The target is a bacterial PqqD family protein.

Target sequence: MKPSFLFRLTMDSQPNFKIQLTETLSLTEMDGRLVIFSKQTGDFFGLNESAGFFLKLLLENDFEKSLSLATKEFEVPEKVLRQDFLELIDELANKKLIKKIPL

Starting minibinder sequence: MKIKEILEKAEEKLLEEFKNADNVPVFSIDPNGDVTVHGAGPSRYKYKKLSDEEIKKIVDSIIKLYAEYLEEVLEEEEEEEEQ

A model of the two together, with the target as the first chain:
């Protein structure tokens, strides 16, 4: 029997990855918030404290480590944090702010 | 549109969005001052709840940085037109 692609992603080869900001961005921290500036598009982005905290973890660690560290900081089930991290990553990638780098 | 009007539009919208949601995960402001809010995270995360005064201080700081960028963009457009 061949395992499904979805099952493989969630169970045995859970793809760990890291992210990078795209090269045309600058990152500034202001009053506990991250601000991202795109000279290429002229767009200005701001993150709240929790989104900025998640992004800083992700920039310094791979995804699984970032999730582990966040679990220690919040009284939230790991499954909920995982979903929130993935949603944040999708949002930032859709805006071309980050790239995912497979490990 | 004058830069002052662009900044006032963006500031008004940011204040409204921050008051309506204590967790605005990602927002963007384009060069016309149009604010877009992108996604909303759950409010159960460990983060500081913002007072109205803190919201205004944060929005004022954001607008200051946005204004500096916007002025740079508008100056570049003027230089290209002058030839």
């Amino acid at each position: 029997m061949k395992p499904s692609f979805l099952f493989r992603l969630t169970m045995d080869s859970q793809p760990n990855f890291k992210i990078q900001l795209t090269e045309t961005l600058s990152l500034t921290e202001m009053d506990g918030r991250l601000v991202i500036f795109s000279k290429q598009t002229g767009d200005f982005f701001g993150l709240n404290e929790s989104a900025g905290f998640f992004l800083k973890l992700l920039l310094e660690n791979d995804f699984e480590k970032s999730l582990s560290l966040a679990t220690k900081e919040f009284e939230v089930p790991e499954k909920v944090l995982r979903q929130d991290f993935l949603e944040l990553i999708d949002e930032l990638a859709n805006k071309k702010l980050i790239k995912k780098i497979p490990l | 549109m004058k830069i002052k009007e662009i900044l006032e539009k963006a500031e008004e919208k940011l204040l409204e969005e921050f008051k309506n949601a204590d967790n605005v995960p990602v927002f963007s402001i384009d060069p016309n001052g149009d604010v877009t809010v992108h996604g909303a995270g759950p409010s159960r995360y460990k983060y500081k709840k913002l007072s109205d005064e803190e919201i205004k201080k944060i929005v004022d700081s954001i607008i200051k940085l946005y204004a500096e960028y916007l002025e740079e963009v508008l100056e570049e457009e003027e230089e290209e037109e002058e030839q």

All structures and binding outcomes described here were predicted computationally, and none was measured in an experiment.

The variant that changed the binder's isoleucine 62 to proline was predicted to bind far less strongly than the starting design, the first incumbent. Ile62, in the second helix, had packed against the target's Met30 and Phe44, whereas the variant had no reliable pose. Proline lacks a backbone NH, so it may have disrupted the helix as well as removing hydrophobic contact.

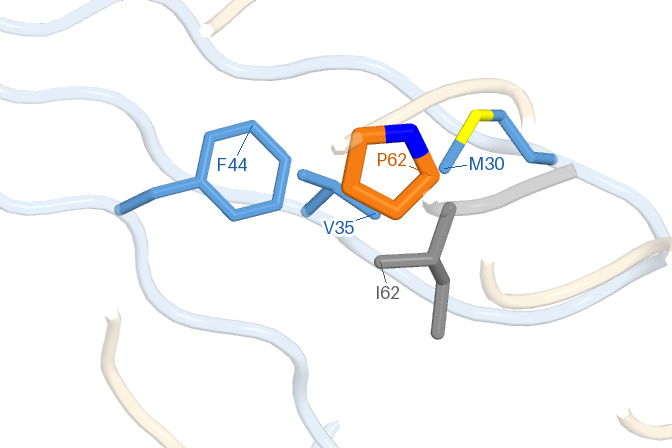
Isoleucine 62 to proline near target Met30, Val35 and Phe44, with the old side chain gray, the new one orange and target residues blue. Dashes in these pictures mark polar contacts in a single prediction; the text follows the consensus of the predictions, so the two can differ.

Our calculations indicated that isoleucine 29 to valine, in the binder's first strand, disfavored complex formation. Valine still touched the target's Phe44, but the backbone hydrogen bond to that residue disappeared. Isoleucine's extra carbon may have helped seat the strand against the target.

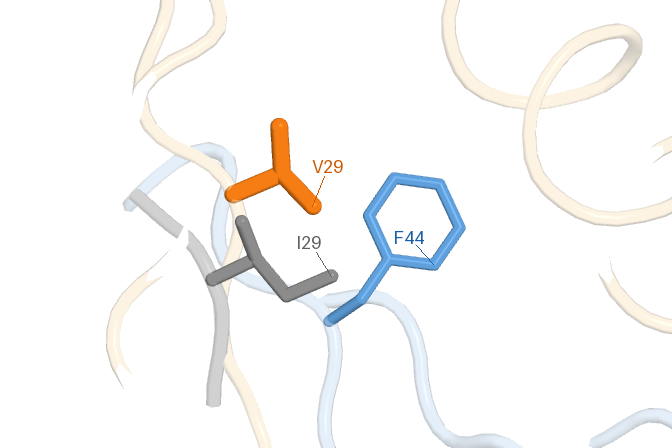
Isoleucine 29 to valine beside target Phe44.

In terms of predicted binding, proline 25 to lysine made the binder superior to the incumbent. This loop position kept its backbone hydrogen bond with the target's Asn48 and gained a salt bridge to the target's Glu91. The long, positive side chain apparently reached a charge that proline could not use. This variant became the incumbent.

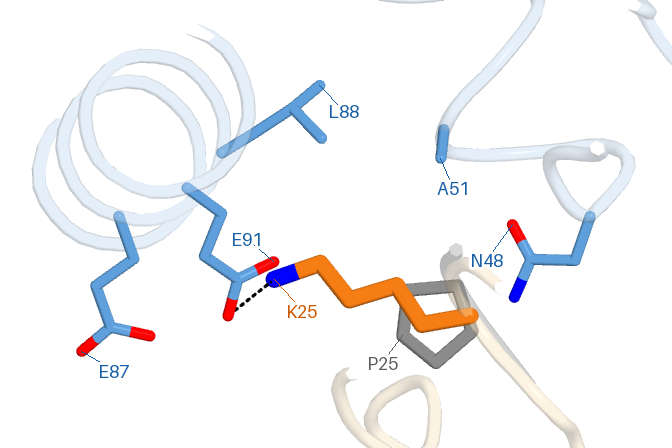
Proline 25 to lysine with target Asn48, Glu87 and Glu91.

A binder carrying valine 26 to asparagine was predicted to underperform the incumbent. Val26, in the first strand, had only grazed the target. Asparagine packed against the target's Leu47 and hydrogen-bonded to the backbone of Asn48, but the binder's Asn23 and Lys25 lost their bonds to Asn48, and the Glu91 salt bridge vanished. The local gain seemed to come at its neighbors' expense.

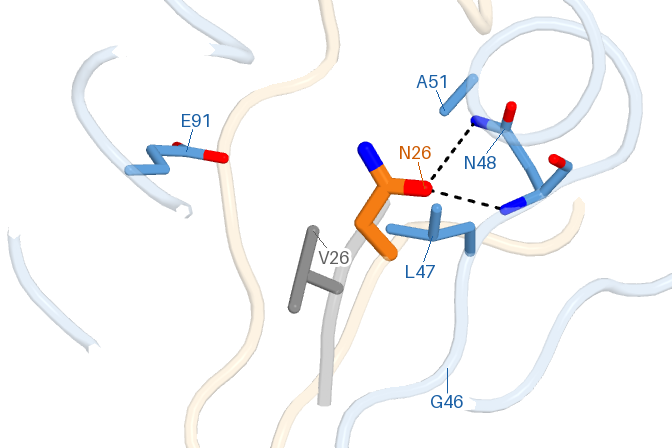
Valine 26 to asparagine near target Leu47, Asn48 and Glu91.

When serine 28 to aspartate was introduced, the computed verdict was severe impairment. Ser28, also in the binder's first strand, had rested against the target's Phe45. Aspartate instead lay near the target's Asp43, where like charges probably repelled. Farther away, the binder's Leu65 lost the target's Val35, and its Glu76 lost a salt bridge to the target's Lys39.

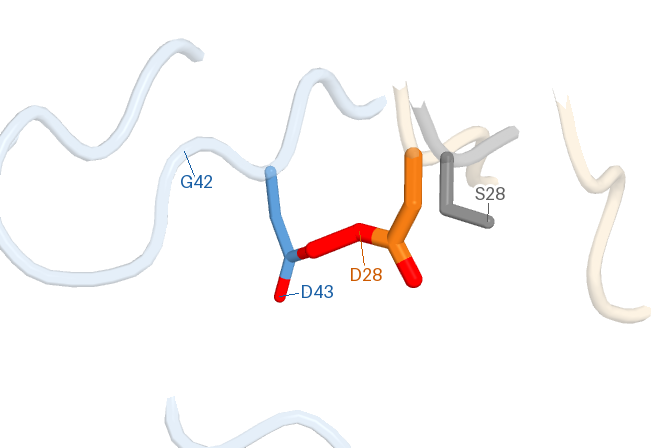
Serine 28 to aspartate near target Gly42 and Asp43, with the old binder superimposed on the new pose.

Lysine 25 to alanine left a weaker binder in the prediction. The backbone hydrogen bond with the target's Asn48 survived, while the salt bridge to Glu91 did not. This suggested that the earlier gain had come from lysine's side chain rather than simply from removing proline.

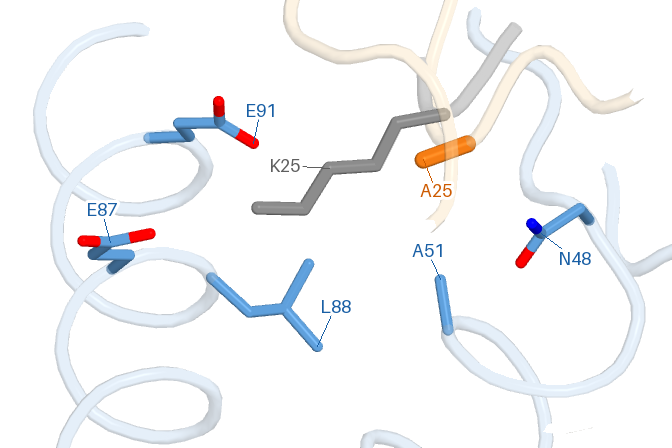
Lysine 25 to alanine with target Asn48, Glu87 and Glu91.

The valine 24 to alanine variant was expected to bind much less strongly. The binder's Val24 had only brushed the target's Arg33 and Asn48, yet the variant could not be placed with confidence. Such faint contacts did not explain the loss; the larger side chain may have supported the loop's shape.

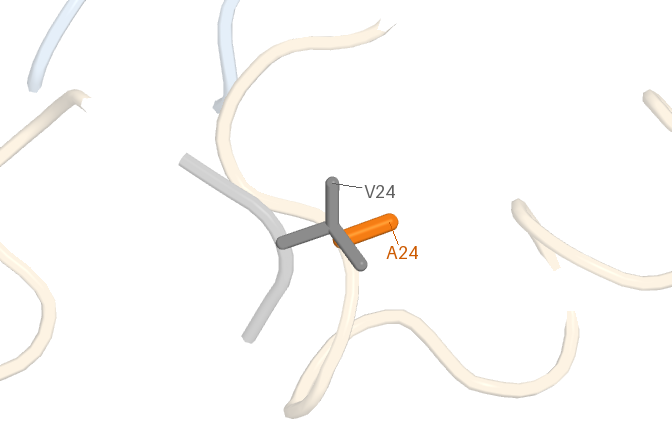
Valine 24 to alanine, with no target residue near enough to be drawn.

The calculations indicated that proline 31 to lysine disfavored binding. Pro31, in the loop after the binder's first strand, had packed against the target's Gly42, which lysine scarcely reached. New contacts elsewhere, from binder Val24 to target Asn48 and binder Leu65 to target Thr28, evidently did not compensate.

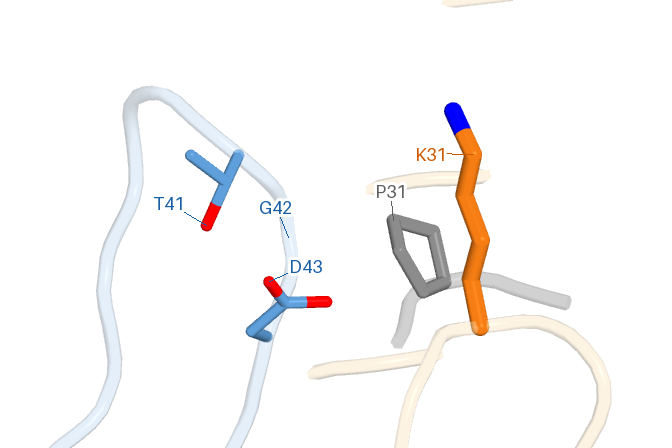
Proline 31 to lysine near target Thr41, Gly42 and Asp43.

As modelled, serine 28 to threonine made the binder far inferior to the incumbent. Threonine kept the contact with the target's Phe45 and also pressed against Asp43. Since both a charged and a neutral replacement had fared badly, this site may have had little room for anything larger than serine.

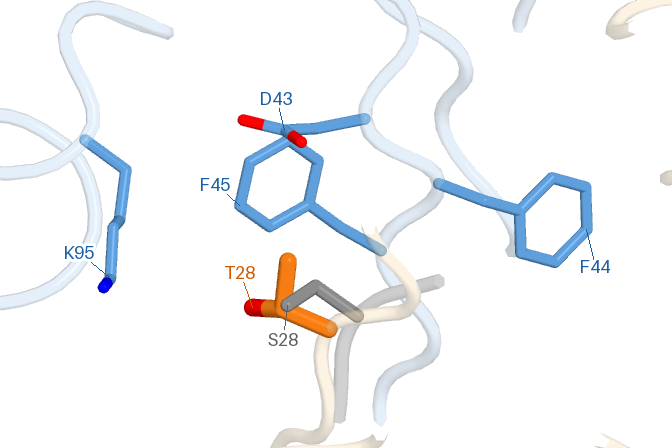
Serine 28 to threonine with target Asp43, Phe44 and Phe45.

A variant combining tyrosine 45 to arginine with leucine 65 to lysine was expected to underperform the incumbent. The binder's Tyr45 had reached from a loop to the target's Ser50, Phe54, Phe74, Val76 and Leu81, and hydrogen-bonded to Asp84; arginine retained only Phe74. In the second helix, Lys65 kept the target's Met30 and Phe44 but lost Val35. The binder's His38 gained a hydrogen bond to the target's Glu91 as Lys25 lost its salt bridge. Both mutations put charge against largely hydrophobic surfaces, so either could have been responsible.

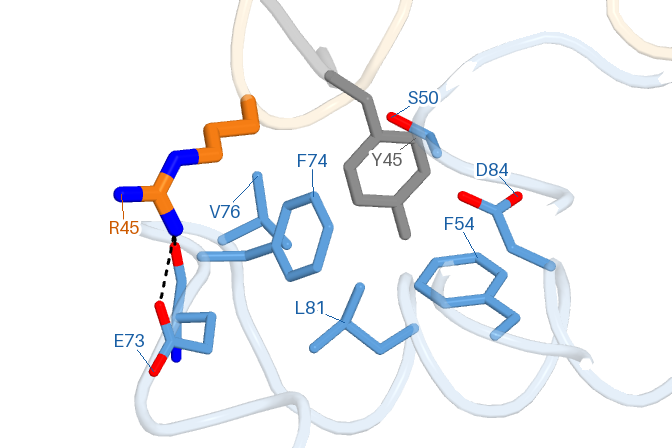
Tyrosine 45 to arginine among target Phe54, Phe74, Val76, Leu81 and Asp84.

With isoleucine 29 to lysine, the predicted result was a large impairment. No dependable pose remained to preserve the packing and backbone bond with the target's Phe44. A flexible, charged side chain was probably a poor substitute against that aromatic ring.

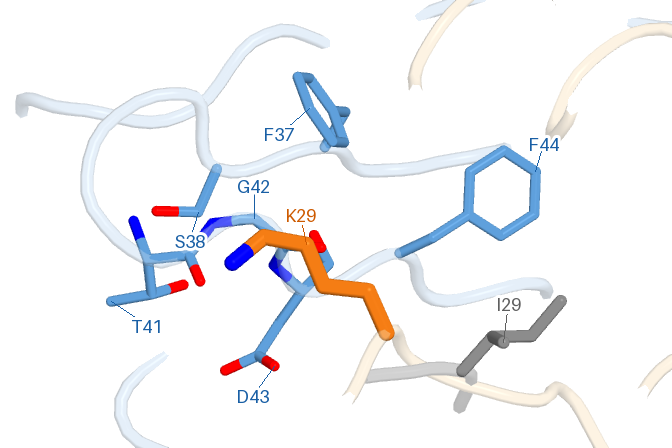
Isoleucine 29 to lysine near target Phe37, Gly42 and Phe44, with the variant overlaid on the earlier design's pose.

Phenylalanine 27 to leucine together with leucine 65 to tyrosine left a much weaker binder by calculation, with no convincing pose. The binder's Phe27 had packed on the target's Phe44 and Gly46 and shared a backbone hydrogen bond with Gly46, while Leu65 had contacted Met30, Val35 and Phe44. Shrinking one side chain and enlarging the other may have spoiled the fit around Phe44, but their effects could not be separated.

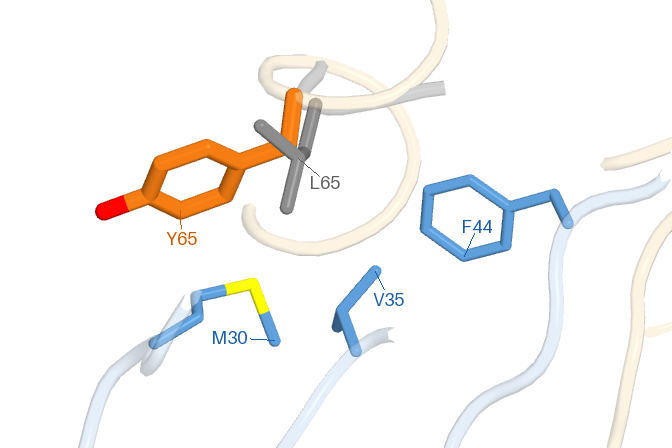
Leucine 65 to tyrosine near target Met30, Val35 and Phe44, with the variant overlaid on the earlier design's pose.

The histidine 38 to glutamine variant was predicted to bind less strongly. His38, in the binder's second strand, had both packed against and hydrogen-bonded to the target's Lys95. Glutamine touched Lys95 and Glu91 without that bond, and the distant salt bridge from binder Glu76 to target Lys39 was also lost. Polarity alone apparently did not replace histidine.

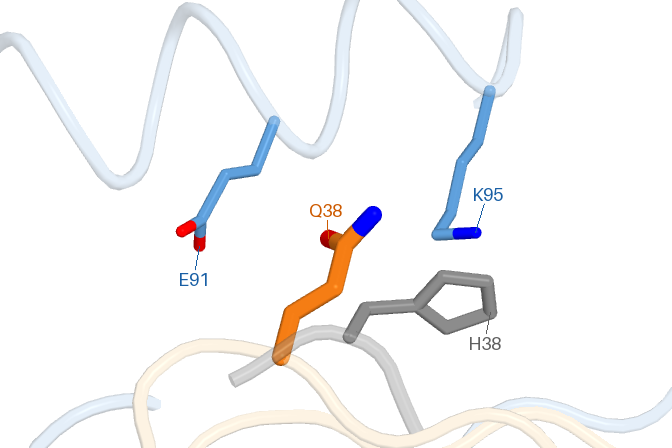
Histidine 38 to glutamine with target Glu91 and Lys95.

Our calculations indicated that tyrosine 69 to leucine, in the binder's second helix, favored complex formation. Leucine gave up a hydrogen bond to the target's Thr28 but still packed on Phe37 and Phe44. Meanwhile, binder Leu65 gained contact with target Thr28, and binder Val73 with target Lys39. The smaller side chain may have let the helix settle closer. This variant became the incumbent, retaining Lys25.

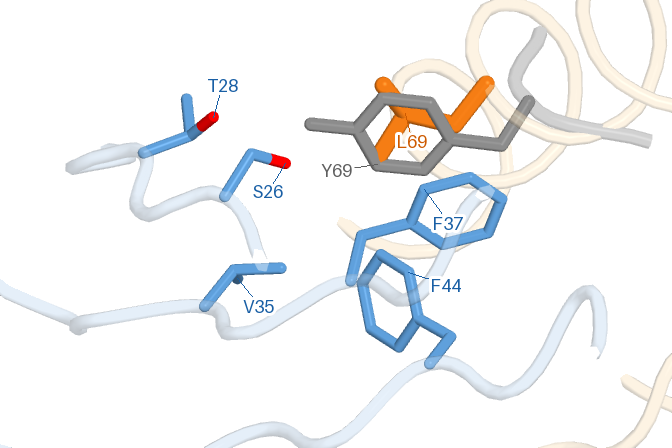
Tyrosine 69 to leucine with target Thr28, Phe37 and Phe44.

In terms of computed binding, valine 26 to proline combined with proline 31 to lysine made the binder far inferior. Both new residues made only glancing contact. The binder's His38 gained the target's Glu91 and its Pro42 bonded to the target's Ser50, but Asn23 and Lys25 lost their bonds to the target, as they had with asparagine at 26. That recurrence suggested that Val26 helped position the preceding loop, although Lys31 may have shared the blame.

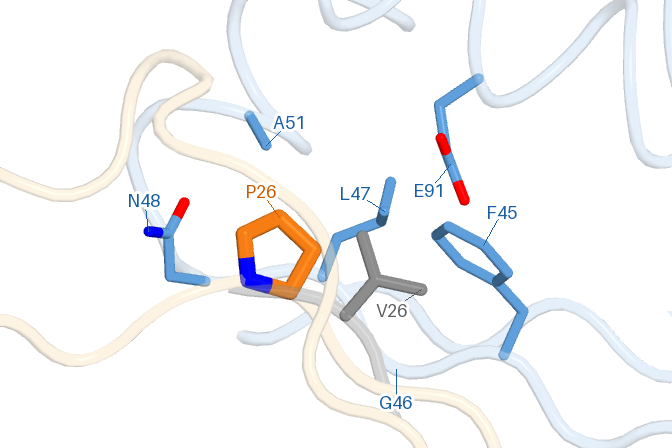
Valine 26 to proline near target Gly46, Leu47 and Asn48.

A binder bearing histidine 38 to phenylalanine was predicted to fall short of the incumbent. The new ring kept contact with the target's Lys95 and added Phe45, so lost packing was not the explanation. Taken with the glutamine result, this suggested that histidine's combination of a compact ring and polar atoms suited the site.

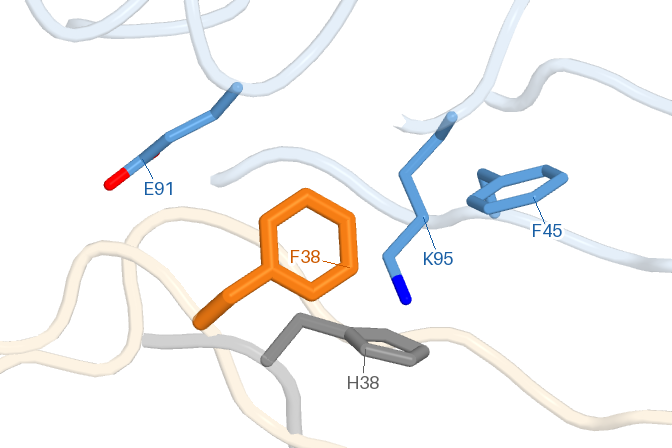
Histidine 38 to phenylalanine with target Phe45, Glu91 and Lys95.

When isoleucine 29 to phenylalanine was introduced, modelled binding was greatly impaired. The strand's contacts with the target's Phe44 gave way to an uncertain pose. Smaller, charged and aromatic replacements had now all lost ground, implying that shape mattered here as well as hydrophobicity.

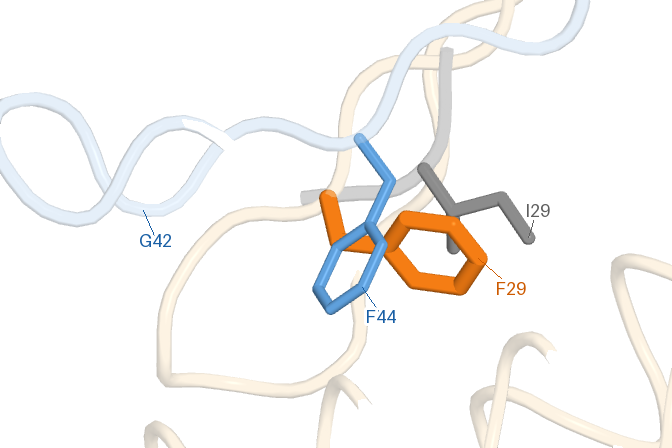
Isoleucine 29 to phenylalanine near target Gly42 and Phe44.

Valine 37 to isoleucine left about an equally good binder in the prediction. Neither residue, in the binder's second strand, made persistent contact with the target, which probably explained the tolerance. The incumbent kept Val37.

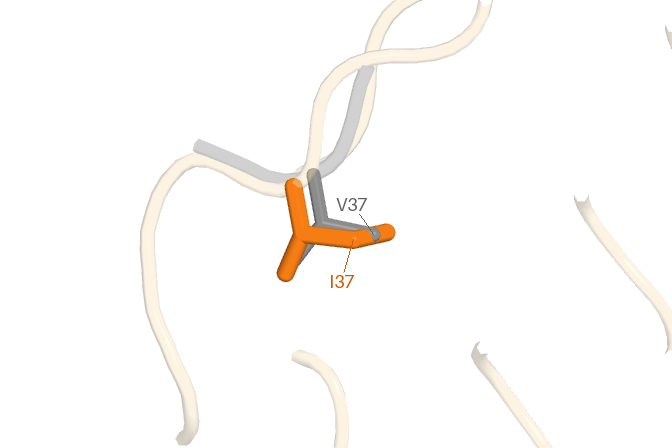
Valine 37 to isoleucine, with no target residue within drawing range.

The variant pairing valine 24 to isoleucine with proline 31 to lysine was predicted to bind more strongly, and it became the incumbent. Like valine, Ile24 only brushed the target's Asn48. Lys31 packed on the target's Gly42 as proline had, and the binder's Ile58 lost contact with the target's Arg33. These contacts did not account for the gain. Lys31 alone had hurt an earlier incumbent, which hinted at a benefit from Ile24, but that mutation was never tested alone.

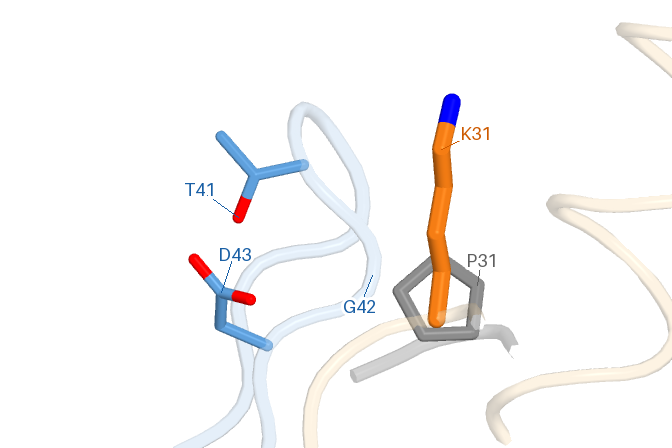
Proline 31 to lysine beside target Thr41, Gly42 and Asp43.

This variant was the best overall, carrying Ile24, Lys25, Lys31 and Leu69. It had a confidently modelled interface and was predicted to bind far better than the starting design.

Final sequence: MKIKEILEKAEEKLLEEFKNADNIKVFSIDKNGDVTVHGAGPSRYKYKKLSDEEIKKIVDSIIKLYAELLEEVLEEEEEEEEQ

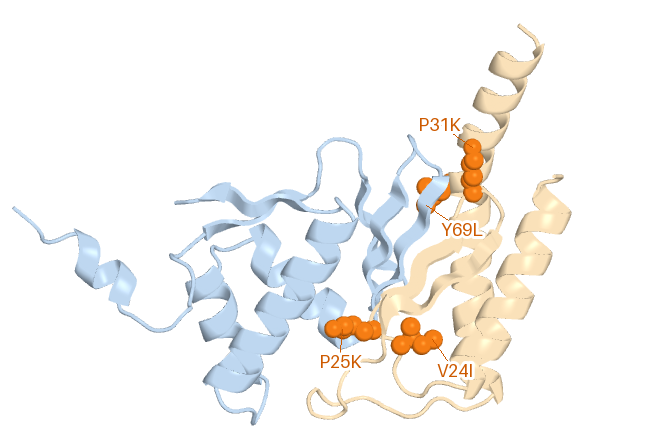
The final complex, with the target pale blue, the binder pale orange and side chains that differ from the start shown as orange spheres.

The predictions favored a binder whose first strand paired with the target's backbone at Phe44 and Gly46, using phenylalanine at 27, a small serine at 28 and isoleucine at 29. In the preceding loop, they favored a branched hydrophobic residue at 24 and lysine at 25 to reach the target's Glu91, followed by valine at 26. Along the second helix, the aliphatic Ile62, Leu65 and Leu69 covered the target's patch of Met30, Val35, Phe37 and Phe44, with Glu72 pairing with the target's Lys39. Histidine was preferred at binder position 38, beside the target's Lys95. Tyr45 offered a ring for the hydrophobic site around the target's Phe54 and Phe74 and a hydroxyl for Asp84, although it was never mutated alone.

The predictions argued against proline within the binding helix, acidic or larger residues at 28 near the target's Asp43, and charged side chains on the hydrophobic patches. They also disfavored shrinking position 24, resizing position 29, and adding contacts at the cost of the loop's hold on the target's Asn48 and Glu91.